Biochemist: What is the target, and where does the binder sit?

Structural biologist: It is an ArsR/SmtB family metalloregulator from Ectobacillus ponti, possibly just one domain of the protein. The binder is a nanobody, modelled against a largely helical surface. Every structure and every effect on binding here comes from computation rather than experiment.

Biochemist: The target sequence is: MAISKERFEEVADQLRVLSHPTRLQIMSLLFQNEKMNVSTIHATLDIPQSTASQHISKLKSAGLVQGTRDGLEILYEVNKENVQELKQAIQKAS

The starting nanobody is: QVQLQESGGGLVQPGGSLRLSCAASGTISDIDYMGWYRQAPGKERELVASIFLGVVKTYAESVEGRFTISRDNVKNTLYLQMNSLKPEDTAMYYCRDYVSGSWGQGTQVTVSS

How do they meet?

Structural biologist: Numbering runs sequentially along each chain, rather than by an antibody scheme. The nanobody's CDR1 lies against the target's Leu24, Ser28 and Phe31, with a salt bridge to Lys87. CDR2 covers a hydrophobic stretch including Leu18, Leu86 and Ile90, and CDR3 reaches Ser28, Phe31 and Gln32. Each variant mutates the nanobody and is compared with its parent, the best design so far.

Biochemist: Does a variant with tyrosine 33 to leucine, phenylalanine 52 to valine and tyrosine 98 to isoleucine bind less well than the parent?

Structural biologist: Yes, it is predicted to bind far less well, and yields no reliable pose. In the parent, Tyr33 and Phe52 both lie against the target's Leu24 and Phe31, and Tyr98 against its Ser28. Removing three rings may hollow out the interface, but no single mutation can be blamed.

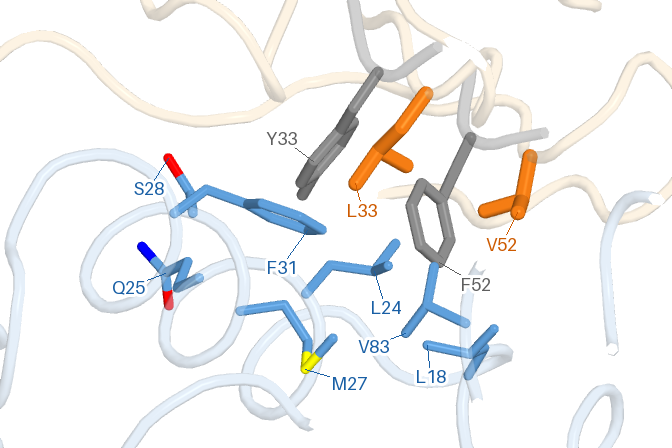
Phenylalanine 52 to valine and tyrosine 33 to leucine near the target's Leu24 and Phe31, with old side chains gray, new ones orange and target residues blue. In every panel, a dashed line is a polar contact in that particular model; some don't hold up in repeat predictions, and the text doesn't count them.

Biochemist: Is tyrosine 33 to arginine beneficial, detrimental or neutral?

Structural biologist: Strongly detrimental in the prediction, with no dependable placement on the target. This CDR1 tyrosine packs among the target's Leu24, Ser28 and Phe31 and hydrogen-bonds to the Leu24 backbone. A flexible, charged chain probably suits that greasy spot poorly.

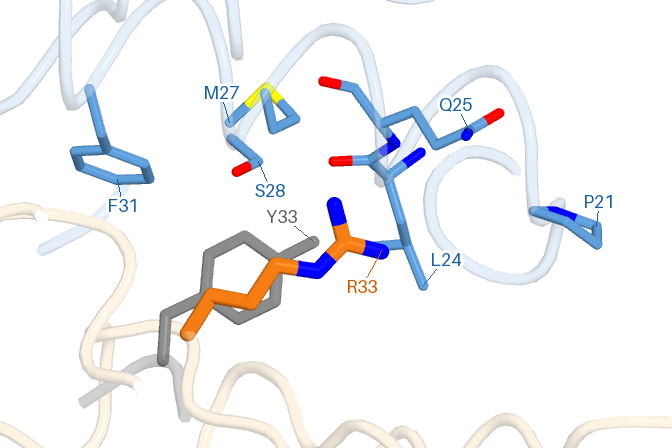
Tyrosine 33 to arginine, laid onto the parent's pose, with the target's Leu24, Ser28 and Phe31.

Biochemist: How would you categorise aspartate 30 to serine, arginine 96 to threonine and tyrosine 98 to glutamine together?

Structural biologist: As affinity-enhancing in the model, so this becomes the parent. Ser30 keeps the backbone hydrogen bond to the target's Lys87 and adds a bond to its Gln84. In CDR3, Thr96 gives up arginine's bond to the target's Gln32, while Gln98 makes backbone hydrogen bonds to both Ser28 and Gln32. The nanobody's Asp32 loses its salt bridge, and its Ile31 leaves the target's Lys80. With gains and losses mixed, the credit belongs to the set.

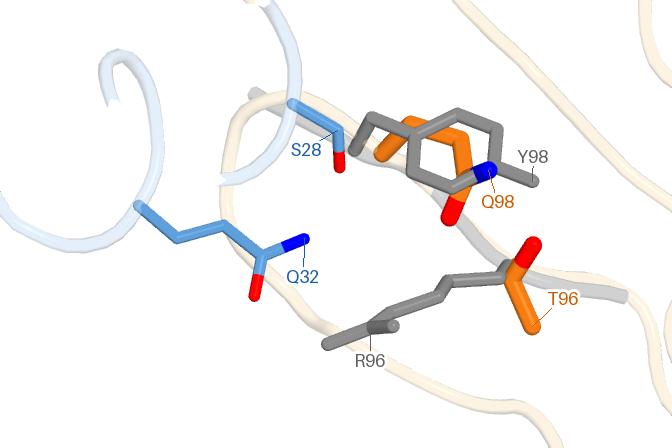
Tyrosine 98 to glutamine and arginine 96 to threonine, with the target's Ser28 and Gln32.

Biochemist: Would the glycine 101 to glutamate variant outcompete this parent?

Structural biologist: No, it is expected to lose badly, and its pose is uncertain. Gly101, in CDR3, only grazes the target's Gln32, so direct contacts explain little. The loop may need glycine's flexibility or small size.

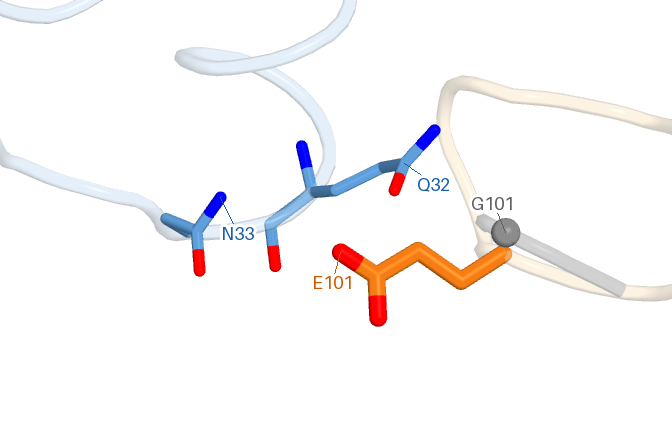
Glycine 101 to glutamate, laid onto the parent's pose, with the target's Gln32 and Asn33.

Biochemist: Is glycine 101 to lysine predicted to bind more strongly?

Structural biologist: No, its predicted binding is much weaker, again without a trustworthy pose. Opposite charges fare alike, which suggests that losing glycine matters more than the sign of the charge.

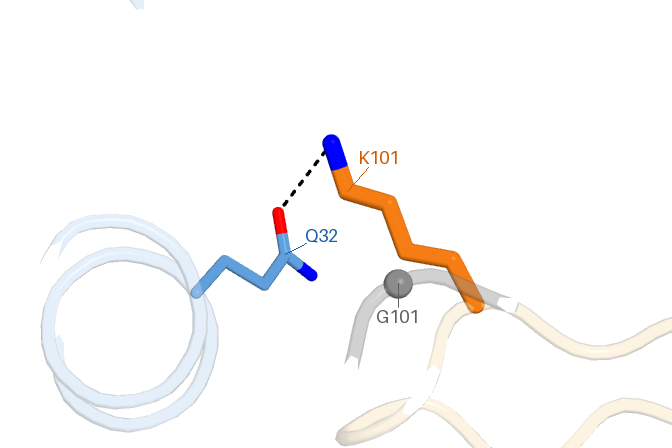
Glycine 101 to lysine beside the target's Gln32.

Biochemist: Does serine 30 to glutamine bind less well?

Structural biologist: No, about as well in the model, so serine stays. The hydrogen bond to the target's Gln84 goes, apparently at little cost. The bond to its Lys87, made through the backbone, survives the swap.

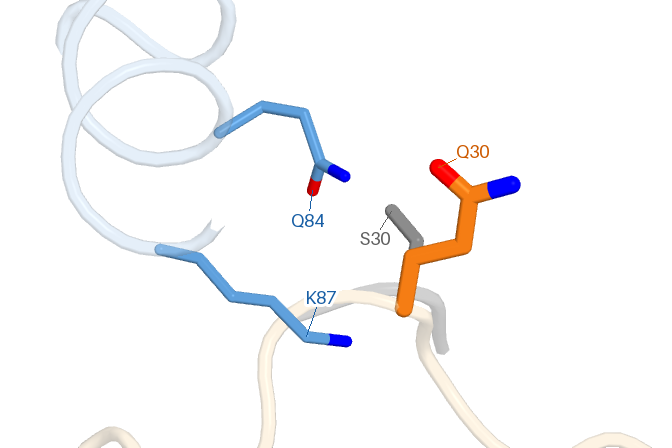
Serine 30 to glutamine, with the target's Gln84 and Lys87.

Biochemist: Which label fits valine 99 to tryptophan?

Structural biologist: Detrimental, by a large predicted margin, with no convincing pose. Val99 in CDR3 rests against the target's Phe31. Tryptophan is hydrophobic too, but its double ring may be too bulky for that space.

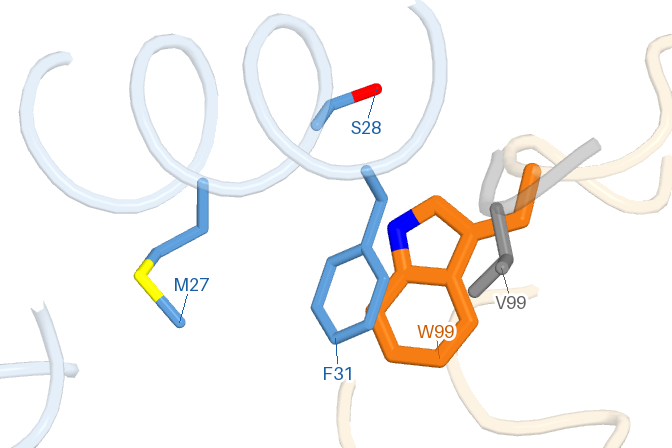
Valine 99 to tryptophan, with the target's Met27, Ser28 and Phe31.

Biochemist: What is the affinity category for tyrosine 33 to serine, leucine 53 to arginine and valine 55 to leucine combined?

Structural biologist: Sharply affinity-reducing as computed, and the complex cannot be placed reliably. The parent's Leu53 packs against the target's Leu86, Lys87 and Ile90, and its Val55 against Ile90. Putting a positive charge there, beside a lysine, could hurt, as could losing the ring at 33. The effects cannot be separated.

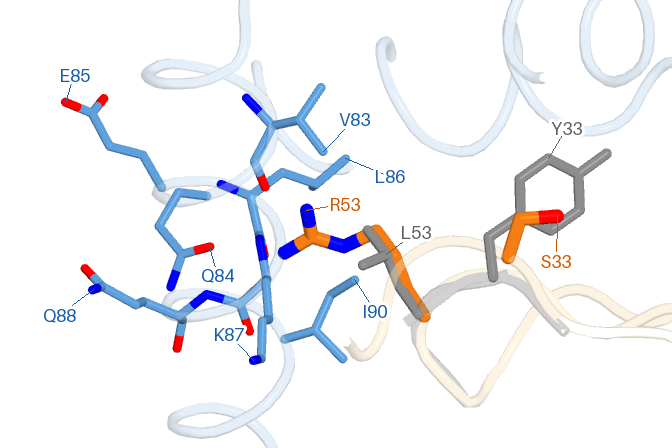
Leucine 53 to arginine and tyrosine 33 to serine, laid onto the parent's pose, with the target's Leu86, Lys87 and Ile90.

Biochemist: Would leucine 53 to valine outcompete the parent?

Structural biologist: No, the prediction has it losing. Valine still touches the target's Ile90 but no longer Leu86 or Lys87, so this CDR2 position seems to need leucine's reach. Elsewhere, the nanobody's Ile31 regains the target's Lys80, while its Gln98 loses the backbone bond to Ser28.

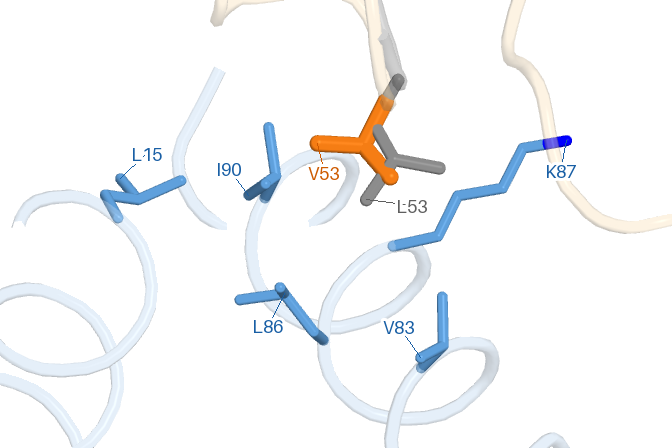
Leucine 53 to valine, with the target's Leu86, Lys87 and Ile90.

Biochemist: Is valine 56 to isoleucine predicted to bind more strongly?

Structural biologist: No, it looks comparable, and valine is kept. In CDR2, Val56 touches the target's Leu18 and Ser19, whereas isoleucine touches Leu18 and Leu15. The extra carbon seems merely to exchange one neighbour for another.

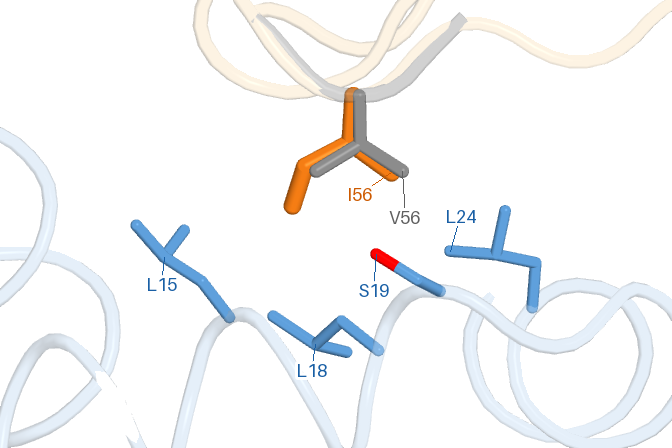
Valine 56 to isoleucine, with the target's Leu15, Leu18 and Ser19.

Biochemist: Does valine 56 to methionine bind less well?

Structural biologist: Yes, less well in the model. Methionine keeps the target's Leu18 and Ser19, and the nanobody's Ile31 picks up Lys80, so the contacts don't explain the drop. Perhaps the rigid, beta-branched shape shared by valine and isoleucine fits better.

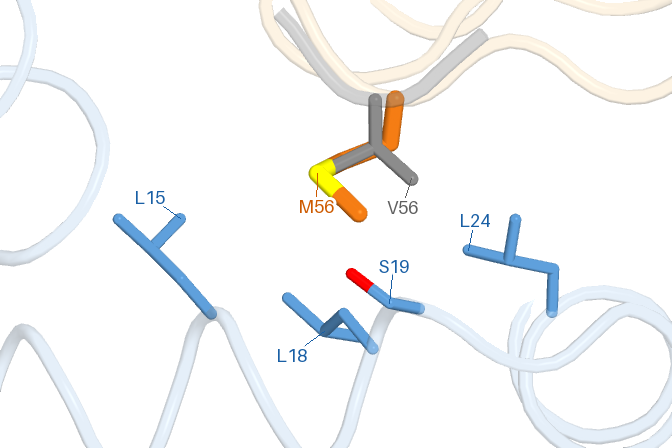
Valine 56 to methionine, with the target's Leu18 and Ser19.

Biochemist: Is serine 30 to asparagine beneficial, detrimental or neutral?

Structural biologist: Neutral by prediction, so the parent stands. Like glutamine, asparagine drops the bond to the target's Gln84 and keeps the backbone bond to its Lys87. The position appears tolerant of uncharged polar side chains.

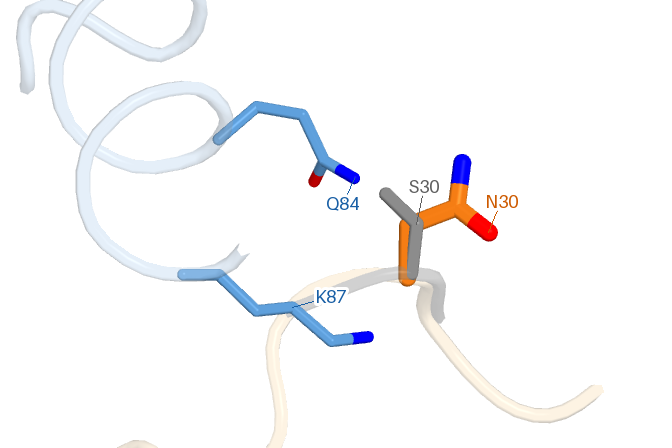
Serine 30 to asparagine, with the target's Gln84 and Lys87.

Biochemist: How would you categorise threonine 58 to valine?

Structural biologist: Affinity-enhancing in the calculation, and it becomes the parent. Threonine at this CDR2 position only brushes the target's Leu24. Valine settles against Leu24 and the loop and helix start formed by Ser19, His20 and Pro21. Replacing a hydroxyl with a methyl keeps the shape and probably makes burial easier. The nanobody's Gln98 also gains a hydrogen bond to the target's Ser28.

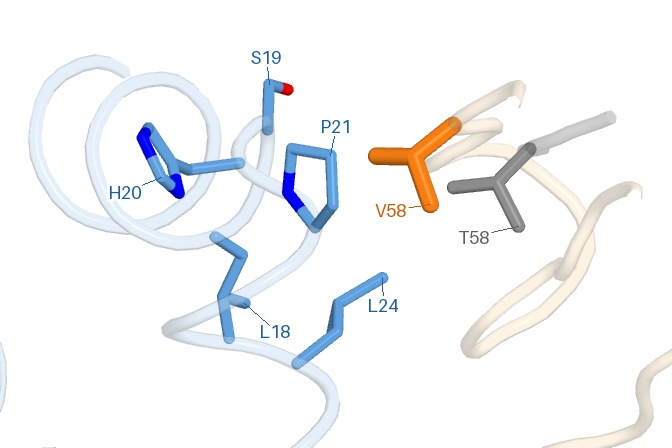
Threonine 58 to valine, with the target's Ser19, His20, Pro21 and Leu24.

Biochemist: Would phenylalanine 52 to leucine, valine 58 to phenylalanine and valine 99 to isoleucine together outcompete that parent?

Structural biologist: No, that variant is expected to lose heavily. Leu52 keeps the target's Leu18 and Leu24 but misses Phe31. Phe58 retains only Pro21 of valine's partners, while Ile99 still meets Phe31. All are hydrophobic swaps, so shape is the likely problem, though no mutation is isolated.

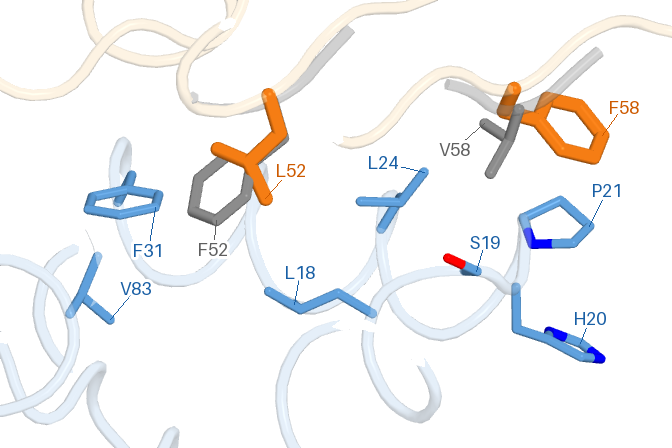
Phenylalanine 52 to leucine and valine 58 to phenylalanine, with the target's Leu18, Pro21, Leu24 and Phe31.

Biochemist: Is leucine 53 to glutamate predicted to bind more strongly?

Structural biologist: No, predicted binding is weaker. Glutamate lies against the target's Lys87 without forming a salt bridge, and abandons Leu86 and Ile90. The nanobody's Phe52 also slips off the target's Leu24 and Phe31, and its Gln98 loses a bond to Ser28. As with valine, reduced hydrophobic coverage is a plausible cause.

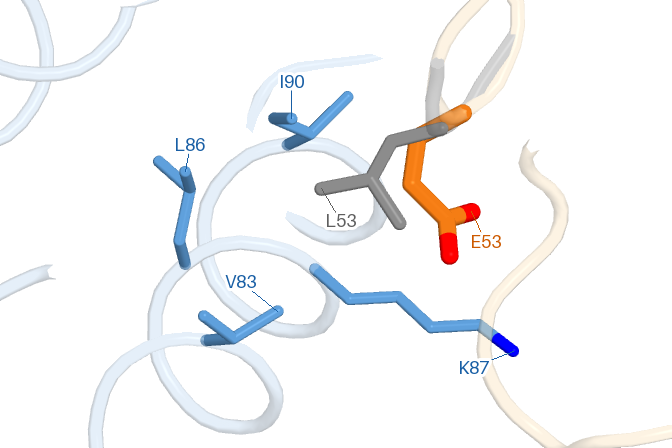
Leucine 53 to glutamate, with the target's Leu86, Lys87 and Ile90.

Biochemist: Does combining tyrosine 33 to glutamine, phenylalanine 52 to isoleucine and leucine 53 to isoleucine weaken binding?

Structural biologist: Yes, severely in the prediction, and no credible pose emerges. Both rings that meet the target's Leu24 and Phe31 disappear, and the side chain facing its Leu86 changes shape. Any of these could contribute.

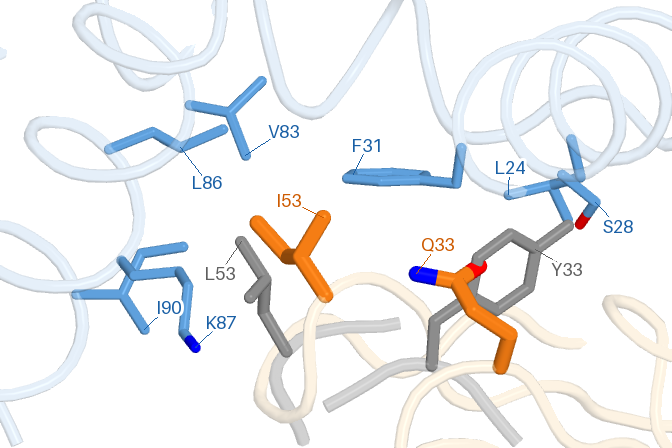
Leucine 53 to isoleucine and tyrosine 33 to glutamine, with the target's Leu24, Phe31, Leu86 and Ile90.

Biochemist: Which label suits valine 58 to threonine, glutamine 98 to phenylalanine and serine 100 to threonine together?

Structural biologist: Detrimental, as modelled. Thr58 returns to skimming the target's Leu24. Phe98 keeps its packing against the target's Ser28 and the backbone bonds to Ser28 and Gln32, but lacks glutamine's additional bond to Ser28. Position 100 hardly meets Gln32 either way. Undoing the earlier gain at 58 probably contributes, though the others may too.

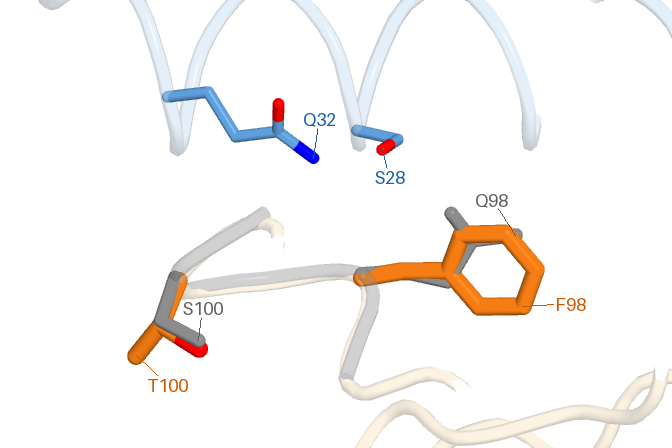
Glutamine 98 to phenylalanine and serine 100 to threonine, with the target's Ser28 and Gln32.

Biochemist: And the affinity category for tyrosine 33 to phenylalanine?

Structural biologist: Affinity-enhancing in the model, so it is carried forward. The ring keeps its packing against the target's Leu24, Met27, Ser28 and Phe31, while the hydrogen bond to the Leu24 backbone goes. The nanobody's Ile31 also leaves the target's Val83, and its Gln98 loses a bond to Ser28, so the gain is not explained by added contacts. Possibly burying the hydroxyl costs more than its bond repays.

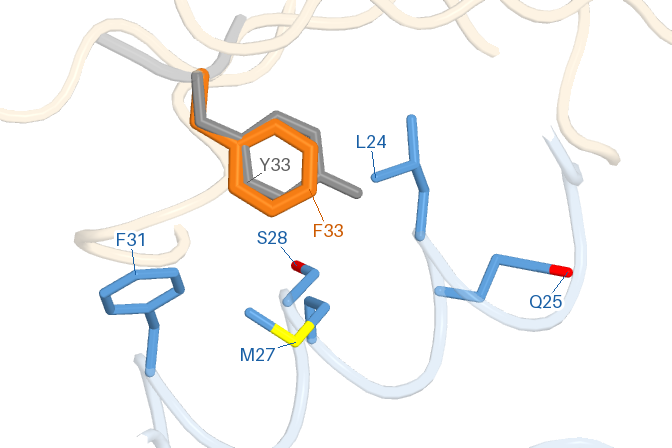
Tyrosine 33 to phenylalanine, with the target's Leu24, Met27, Ser28 and Phe31.

Biochemist: Which design is best overall?

Structural biologist: That one, which differs from the start by Ser30, Phe33, Val58, Thr96 and Gln98. Its interface is confidently modelled, and it is predicted to bind far better than the starting nanobody. Its sequence is: QVQLQESGGGLVQPGGSLRLSCAASGTISSIDFMGWYRQAPGKERELVASIFLGVVKVYAESVEGRFTISRDNVKNTLYLQMNSLKPEDTAMYYCTDQVSGSWGQGTQVTVSS

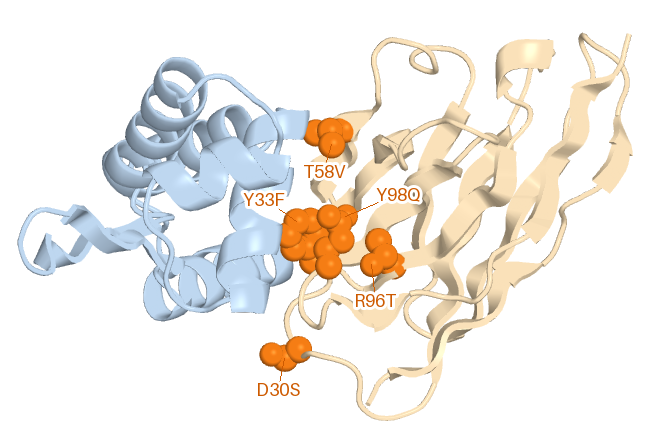
The final complex, with the target pale blue, the nanobody pale orange and side chains that differ from the start as orange spheres.

Biochemist: So what does this target want from a binder?

Structural biologist: The predictions favor closely fitted hydrophobic side chains. At the centre, the nanobody's Phe33 and Phe52 share the target's Leu24 and Phe31, with phenylalanine preferred to tyrosine at 33. The evidence for a ring at 52 comes only from combined mutations. Leucine at 53 spans the target's Leu86, Lys87 and Ile90, valine or isoleucine at 56 covers Leu18, and valine at 58 fits beside Pro21. Around the edge, positions 30 and 98 make backbone hydrogen bonds, and 30 accepts serine, asparagine or glutamine.

The predictions argue against arginine at 33, a shorter or charged side chain at 53, methionine at 56, tryptophan at 99, and replacing glycine 101 with a long, charged residue.